# Substitutions in a nanobody directed at a papain fold toxin domain

The surface covered by the binder consisted of a helical segment bearing lysine, methionine and aspartate, together with nearby loops and strands of mixed polar, charged and aromatic character. It belonged to a papain fold toxin domain-containing protein from Flavobacteriales, and the binder was a nanobody (VHH). All structures and effects described here were model-based predictions, untested by experiment.

Target sequence: MKGEILTLRSETDYIWSNTFNQTITKNSEHVAVKVGNIVYDNLFPKWIEYSKWLMDLEVGRYPVPMPTITPF

Starting nanobody: QVQLVETGGGLVQAGGSLRLSCAASGNNSSLNYMGWYRQAPGKQRELVAAIWKRRRAYYADSVQGRFTISRDNAKNAVYLQMNSLTPEDTAVYFCNADNYPDYPSYDYDEYWGQGTQVTVSS

A model of the two together, with the target as the first chain:
Amino acid sequence: MKGEILTLRSETDYIWSNTFNQTITKNSEHVAVKVGNIVYDNLFPKWIEYSKWLMDLEVGRYPVPMPTITPF
Amino acid sequence: QVQLVETGGGLVQAGGSLRLSCAASGNNSSLNYMGWYRQAPGKQRELVAAIWKRRRAYYADSVQGRFTISRDNAKNAVYLQMNSLTPEDTAVYFCNADNYPDYPSYDYDEYWGQGTQVTVSS
Repeated sequence: MKGEILTLRSETDYIWSNTFNQTITKNSEHVAVKVGNIVYDNLFPKWIEYSKWLMDLEVGRYPVPMPTITPF
Repeated sequence: QVQLVETGGGLVQAGGSLRLSCAASGNNSSLNYMGWYRQAPGKQRELVAAIWKRRRAYYADSVQGRFTISRDNAKNAVYLQMNSLTPEDTAVYFCNADNYPDYPSYDYDEYWGQGTQVTVSS
């Protein structure tokens, strides 16, 4: 199964989650796996659609740039 | 199971306003995420606005400042006030909801409405 590792690196110490209404990291980094349009992330017990994942974690909006993508 | 029913679509002149409503029916009081997507002919479905149970709102850049999302948690209803409409806003608008759990996690369920047409004439 082909996939991509998504690595978020906040320009501050923090990444916020809209679902949990709180920060989810204090060390700037969060990692998830994307297969097709589906993201597997320990925060979300099953899976989350990629666009909802981006929206939840405010990805692509300061302070969280778009992810670094590493194919595997 | 949850059913989402959209209302409020229609035809409007550019510069006008519409208010969309979406009510969730069924036995589910745990909806966390509610939102609106739209799809124009020949284009991919795109996010318009979203709101979480704690009322944090998120807007696509193209609608920021013109559209306002709100929700009534007691009714499991979400609303989209659309102002300053342009022909580029013409699309079928879909209500979407899921039960994204608070931490720790519950089972994930996602629901979509059948859509309501919004047409903005120039």

Residues were numbered sequentially along each chain, not by an antibody scheme. Each round compared one substitution with the parent sequence, the best design up to that point.

## Round 1: W52F

W52F replaced a CDR2 tryptophan that lay against target N18 and M55 and hydrogen-bonded to T19. With this substitution, the nanobody was predicted to bind far less strongly. The variant could not be placed reliably on the target. Phenylalanine is smaller and lacks the indole NH, so lost packing and hydrogen bonding may both have contributed.

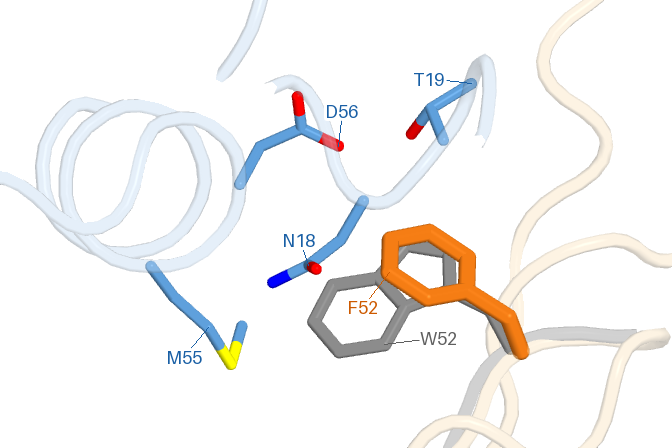
W52F overlaid on the parent's pose, with the old side chain gray, the new one orange, and target N18, T19, M55 and D56 blue. The close-ups each come from a single predicted structure, whose polar contacts are dashed; only those that persist from model to model count as bonds in the text.

## Round 2: Y106T

Binder Y106, in CDR3, only grazed target P45. Where Y106T was made, predicted affinity was preserved. The threonine had no lasting contact, and binder Y108 left target K46, while binder Y100 bonded to the target W47 backbone and binder Y103 met target P45. These exchanges may have balanced out.

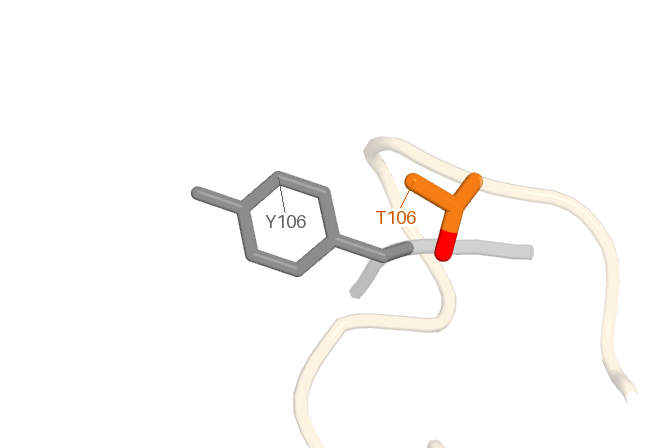
Y106T, with the parent overlaid on the new pose and no target residue near enough to show.

## Round 3: Y100L

Y100L removed a CDR3 ring that rested on target T19, F44 and I48. The variant's affinity was estimated to be close to that of the parent sequence. Leucine kept only the I48 contact, suggesting that a smaller hydrophobic side chain sufficed in this setting.

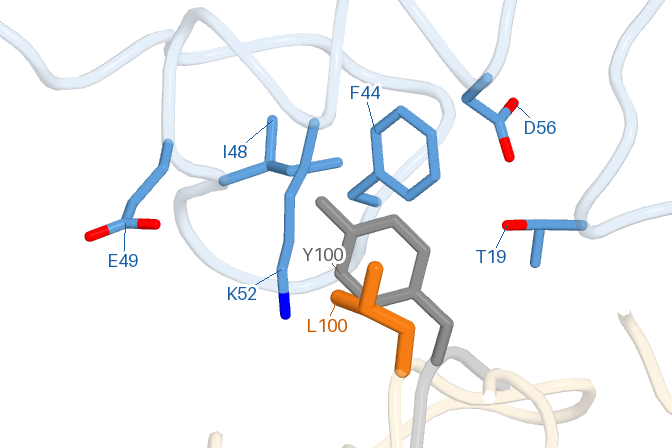
Y100L among target T19, F44, I48, E49, K52 and D56.

## Round 4: Y103G

Y103G deleted a CDR3 side chain that brushed target F20. So edited, the nanobody was expected to bind about as strongly. Glycine made no stable contact, but binder Y100 and Y106 reached target K46 and binder Y108 bonded to target K52, while binder A50 left target M55. The ring appeared dispensable.

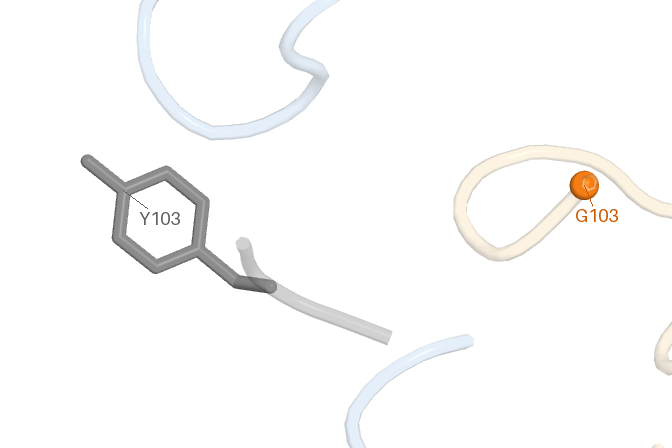
Y103G, with the parent superimposed on the new pose and no target residue in range.

## Round 5: D107Y

Binder D107, in CDR3, had no persistent partner on the target. Where D107Y was introduced, computed affinity held steady. Tyrosine found no partner either, which probably explained why charge and size mattered little here. The starting design remained the parent sequence.

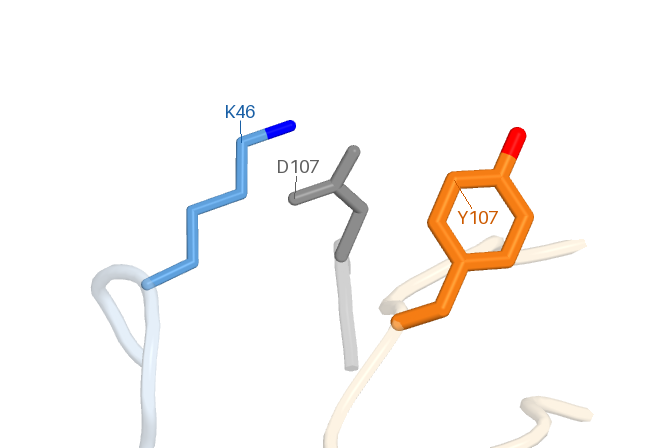
D107Y shown with target K46.

## Round 6: R54N

R54N shortened a CDR2 side chain that leaned on target N21. The variant's affinity was estimated to be higher than that of the parent sequence, and R54N was carried forward.

The asparagine hydrogen-bonded to target N18 and N21. Amides both donate and accept hydrogen bonds, so a short amide plausibly suited these uncharged partners better than arginine. Elsewhere, binder W52 gained target D56 and binder Y58 bonded to the target M55 backbone. Target R61 lost its links to binder Y59 and D61 and lay near binder R56.

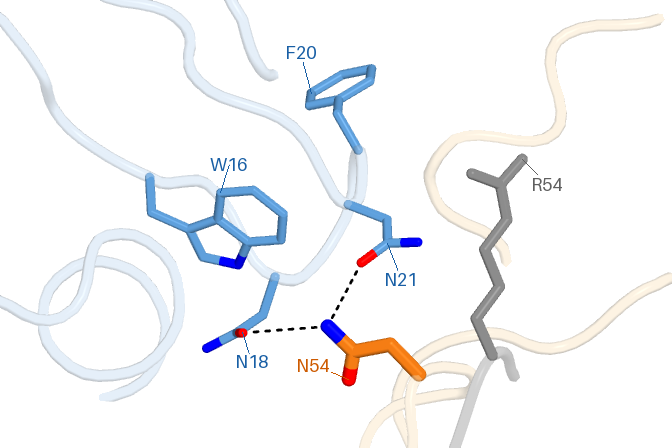
R54N beside target W16, N18, F20 and N21.

## Round 7: R56Q

R56Q neutralized a CDR2 arginine that touched target N18 and formed a salt bridge with E58, close to the target's like-charged R61. With this change, the nanobody was predicted to bind much less strongly. Glutamine kept only the N18 contact, and hydrogen bonds from binder N32 and Y58 to the target backbone disappeared. The salt bridge apparently outweighed any repulsion.

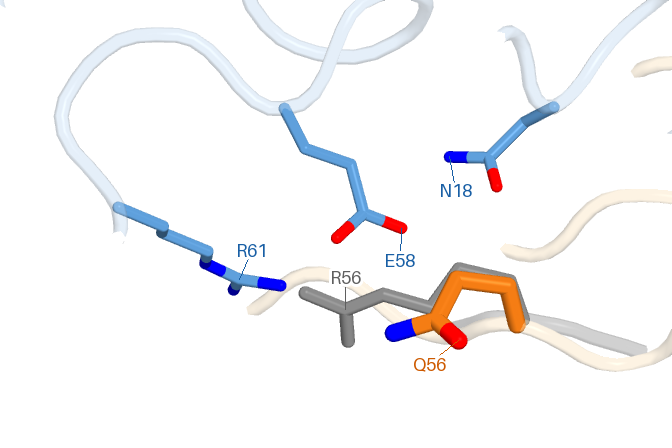
R56Q with target N18, E58 and R61.

## Round 8: P101S

Binder P101, in CDR3, sat against target T19 and F20. Where P101S was made, modelled affinity was essentially unchanged. Serine held no steady contact and binder N96 lost its bond to target K52, but binder N32 packed against target T19 and binder Y103 against target L43, perhaps in compensation.

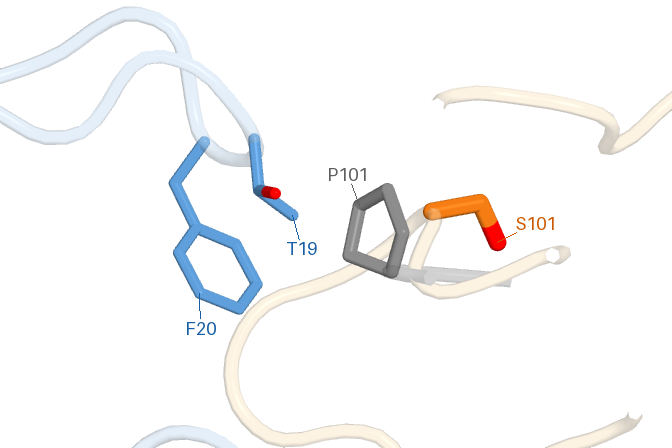
P101S near target T19 and F20.

## Round 9: Y33M

Y33M replaced a CDR1 ring that lay on target K52 and M55. The variant's affinity was estimated to be lower than that of the parent sequence. Methionine retained K52 but not M55, and binder N32 shifted its hydrogen bond from the backbone of target T19 to the side chain. A flexible chain may have fitted the helix less well than the flat tyrosine ring.

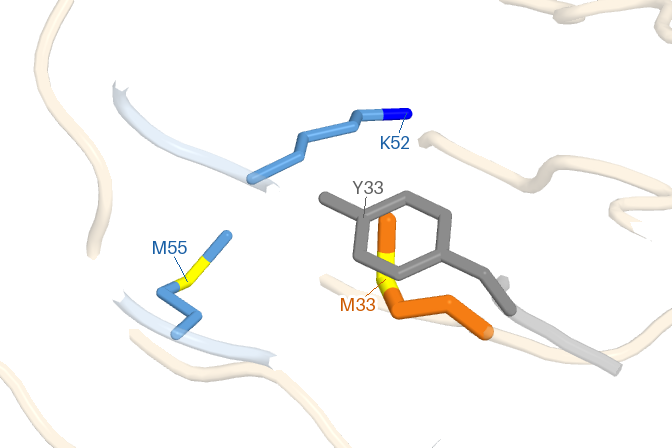
Y33M against target K52 and M55.

## Round 10: R56I

R56I put a branched hydrocarbon in place of the binder arginine that contacted target N18 and paired with E58. The edited nanobody was expected to bind less strongly. Isoleucine packed against target W16 and N18, but this evidently did not repay the loss of the salt bridge and of hydrogen bonds from binder N54 and Y58.

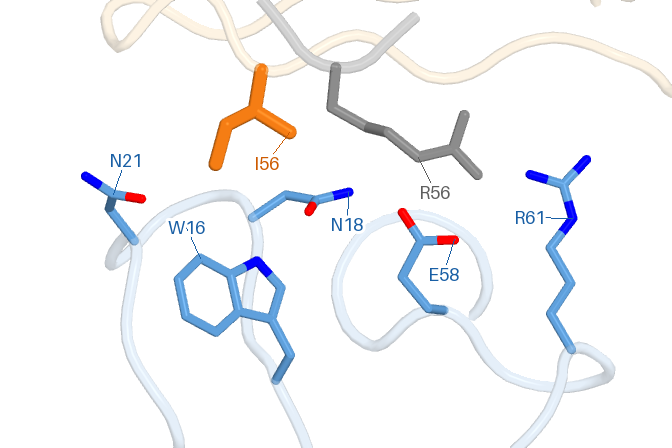
R56I among target W16, N18, N21, E58 and R61.

## Round 11: Y58I

Binder Y58, in CDR2, rested on target M55 and R61 and hydrogen-bonded to target E58 and the M55 backbone. Where Y58I was made, predicted affinity fell. Isoleucine touched the same residues without hydrogen bonds, while binder W52 lost target D56 and binder N54 lost its bond to target N18. Its shape may have unsettled the neighbouring CDR2 contacts.

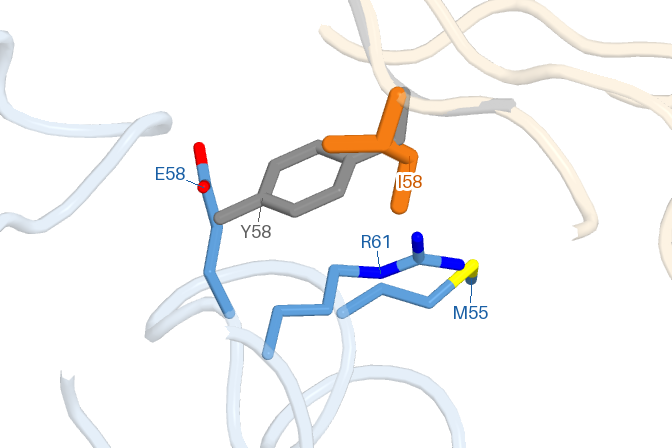
Y58I with target M55, E58 and R61, the parent overlaid on the new pose.

## Round 12: Y58T

Y58T placed a small polar residue where the binder tyrosine had engaged target M55, E58 and R61. The variant's affinity was estimated to be similar to the parent's. Threonine contacted M55 and E58 without the tyrosine's hydrogen bonds, so those bonds seemed inessential. New framework contacts, from binder Y37 to target E49 and from binder L47 to target S51 and K52, may have offset the losses.

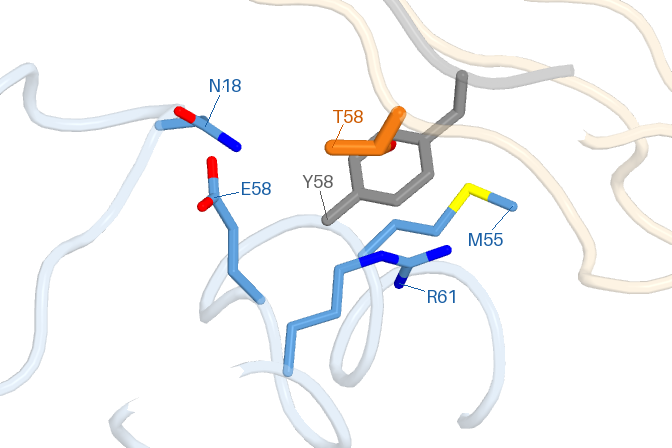
Y58T beside target N18, M55, E58 and R61.

## Round 13: R56E

R56E reversed the charge of the binder residue that touched target N18 and bridged to E58. With this reversal, the nanobody was predicted to bind far more weakly. Glutamate still touched N18 but brought a negative charge close to E58, probably turning attraction into repulsion. Binder N32, W52 and N54 also lost contacts.

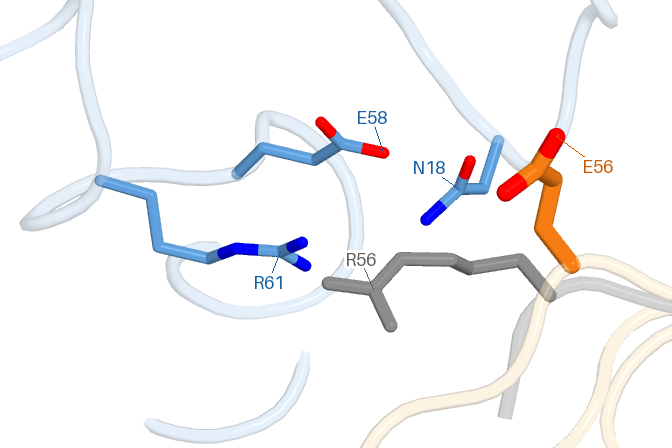
R56E with target N18, E58 and R61.

## Round 14: Y33W

Y33W enlarged the CDR1 ring that covered target K52 and M55. Where this substitution was made, computed affinity dropped. Tryptophan kept both partners, and binder N32 again moved its bond off the target T19 backbone. The contacts did not clearly explain the decline.

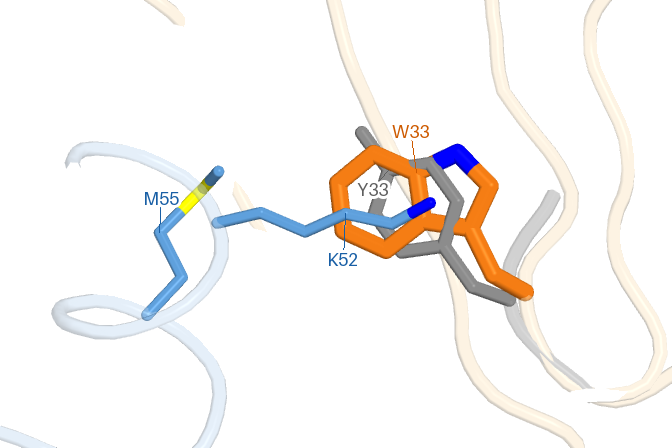
Y33W against target K52 and M55.

## Round 15: P101G

P101G removed the CDR3 proline ring that lay against target T19 and F20. The variant's affinity was estimated to exceed that of the parent sequence, and R54N+P101G became the new parent. Glycine only skimmed those residues, and binder Y103 lost target F20, so added contact did not account for the gain. Glycine's backbone freedom may have let the loop settle with less strain.

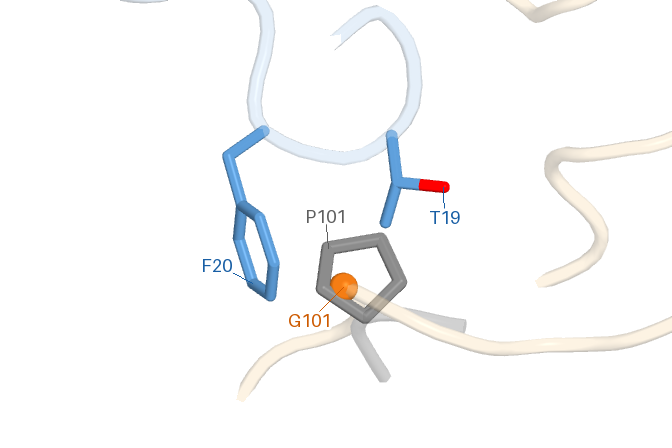
P101G near target T19 and F20.

## Round 16: G101A

G101A added a methyl group to the binder glycine that lightly touched target T19 and F20. So modified, the nanobody was expected to bind less strongly. Alanine grazed only T19, binder Y103 met target P45, and binder N96 lost its bond to target K52. Serine had lost that bond without an evident penalty relative to proline, so a backbone preference for glycine seemed the likelier reason.

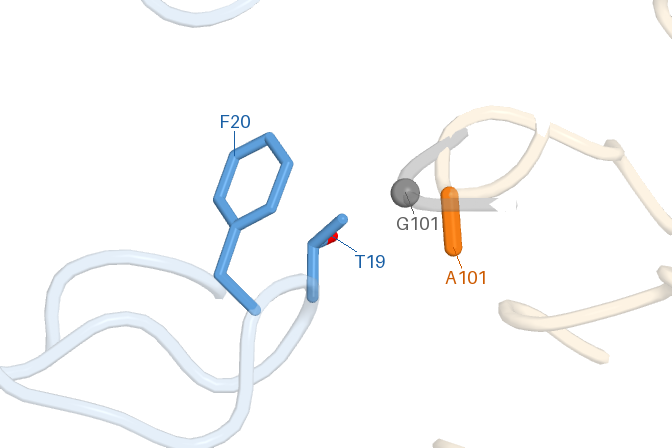
G101A near target T19 and F20.

## Round 17: Y58F

In this parent, binder Y58 packed against target M55 and E58 and hydrogen-bonded to both. Where Y58F was made, predicted affinity climbed, and R54N+Y58F+P101G became the parent sequence. Phenylalanine lay on target M55 and R61, and binder W52 gained packing with target T19. The ring probably supplied the useful contact, whereas the hydroxyl's bonds may not have repaid the cost of removing it from water.

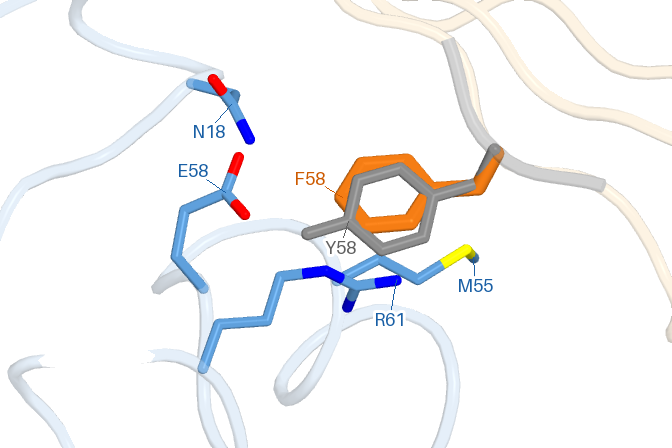
Y58F beside target N18, M55, E58 and R61.

## Round 18: R56K

R56K conserved the positive charge of the binder residue that touched target N18 and paired with E58 near target R61. The variant's affinity was estimated to be below the parent's. Lysine reproduced these interactions, and binder Y33 regained target M55, so the contacts left the loss unexplained. Arginine's broad guanidinium group may have offered better geometry.

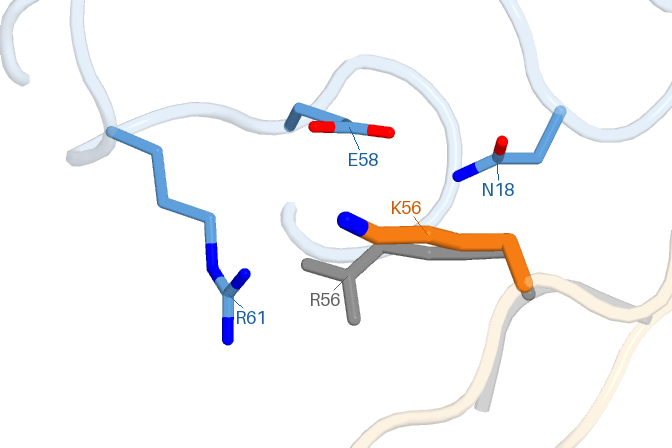
R56K with target N18, E58 and R61.

## Round 19: Y33L

Y33L exchanged the CDR1 tyrosine, which in this parent rested on target K52, for a branched aliphatic residue. With this substitution, the nanobody was predicted to bind far less strongly. Leucine still contacted K52, and binder N32 left the target T19 backbone for its side chain, as with methionine and tryptophan. Tyrosine's shape may have positioned CDR1, although the contacts did not explain the size of the loss.

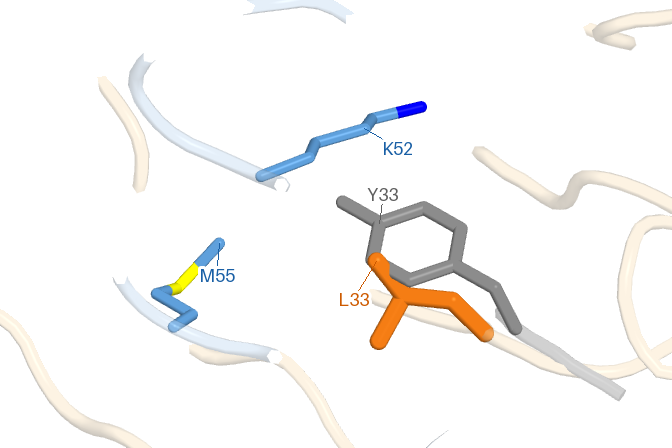
Y33L with target K52 and M55.

## R54N+Y58F+P101G

The best design combined R54N+Y58F+P101G. It was predicted to bind far better than the starting nanobody, with moderate confidence in the modelled interface.

Final nanobody: QVQLVETGGGLVQAGGSLRLSCAASGNNSSLNYMGWYRQAPGKQRELVAAIWKNRRAFYADSVQGRFTISRDNAKNAVYLQMNSLTPEDTAVYFCNADNYGDYPSYDYDEYWGQGTQVTVSS

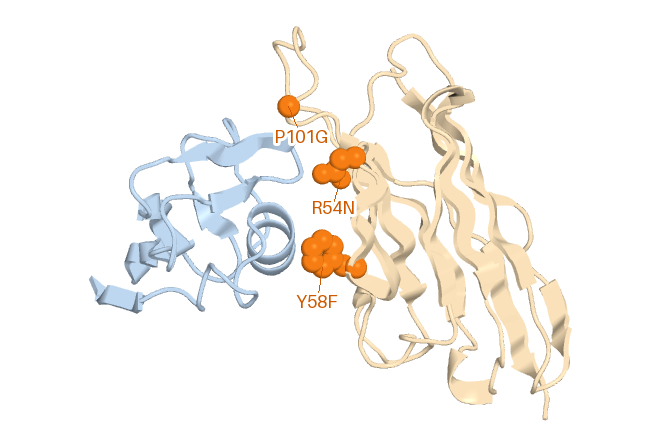
The final complex, with the target pale blue, the binder pale orange and the substituted positions as orange spheres.

The predictions favored an interface centred on CDR2: tryptophan at binder position 52 against target N18, T19, M55 and D56, a short amide at 54 for target N18 and N21, arginine at 56 for target E58, and phenylalanine at 58 on target M55 and R61. Target K52 was met by binder Y33 and a salt bridge from binder D98, while framework L47 and CDR2 A50 helped cover target M55.

In CDR3, the predictions favored glycine at 101. Binder Y100 and Y108 engaged the target loop from F44 to W47, although single substitutions at binder positions 100, 103, 106 and 107 made little difference in the starting design. The changes predicted to weaken binding were methionine, leucine or tryptophan at 33, phenylalanine at 52, isoleucine at 58, alanine in place of G101, and every tested replacement of R56, especially glutamine and glutamate.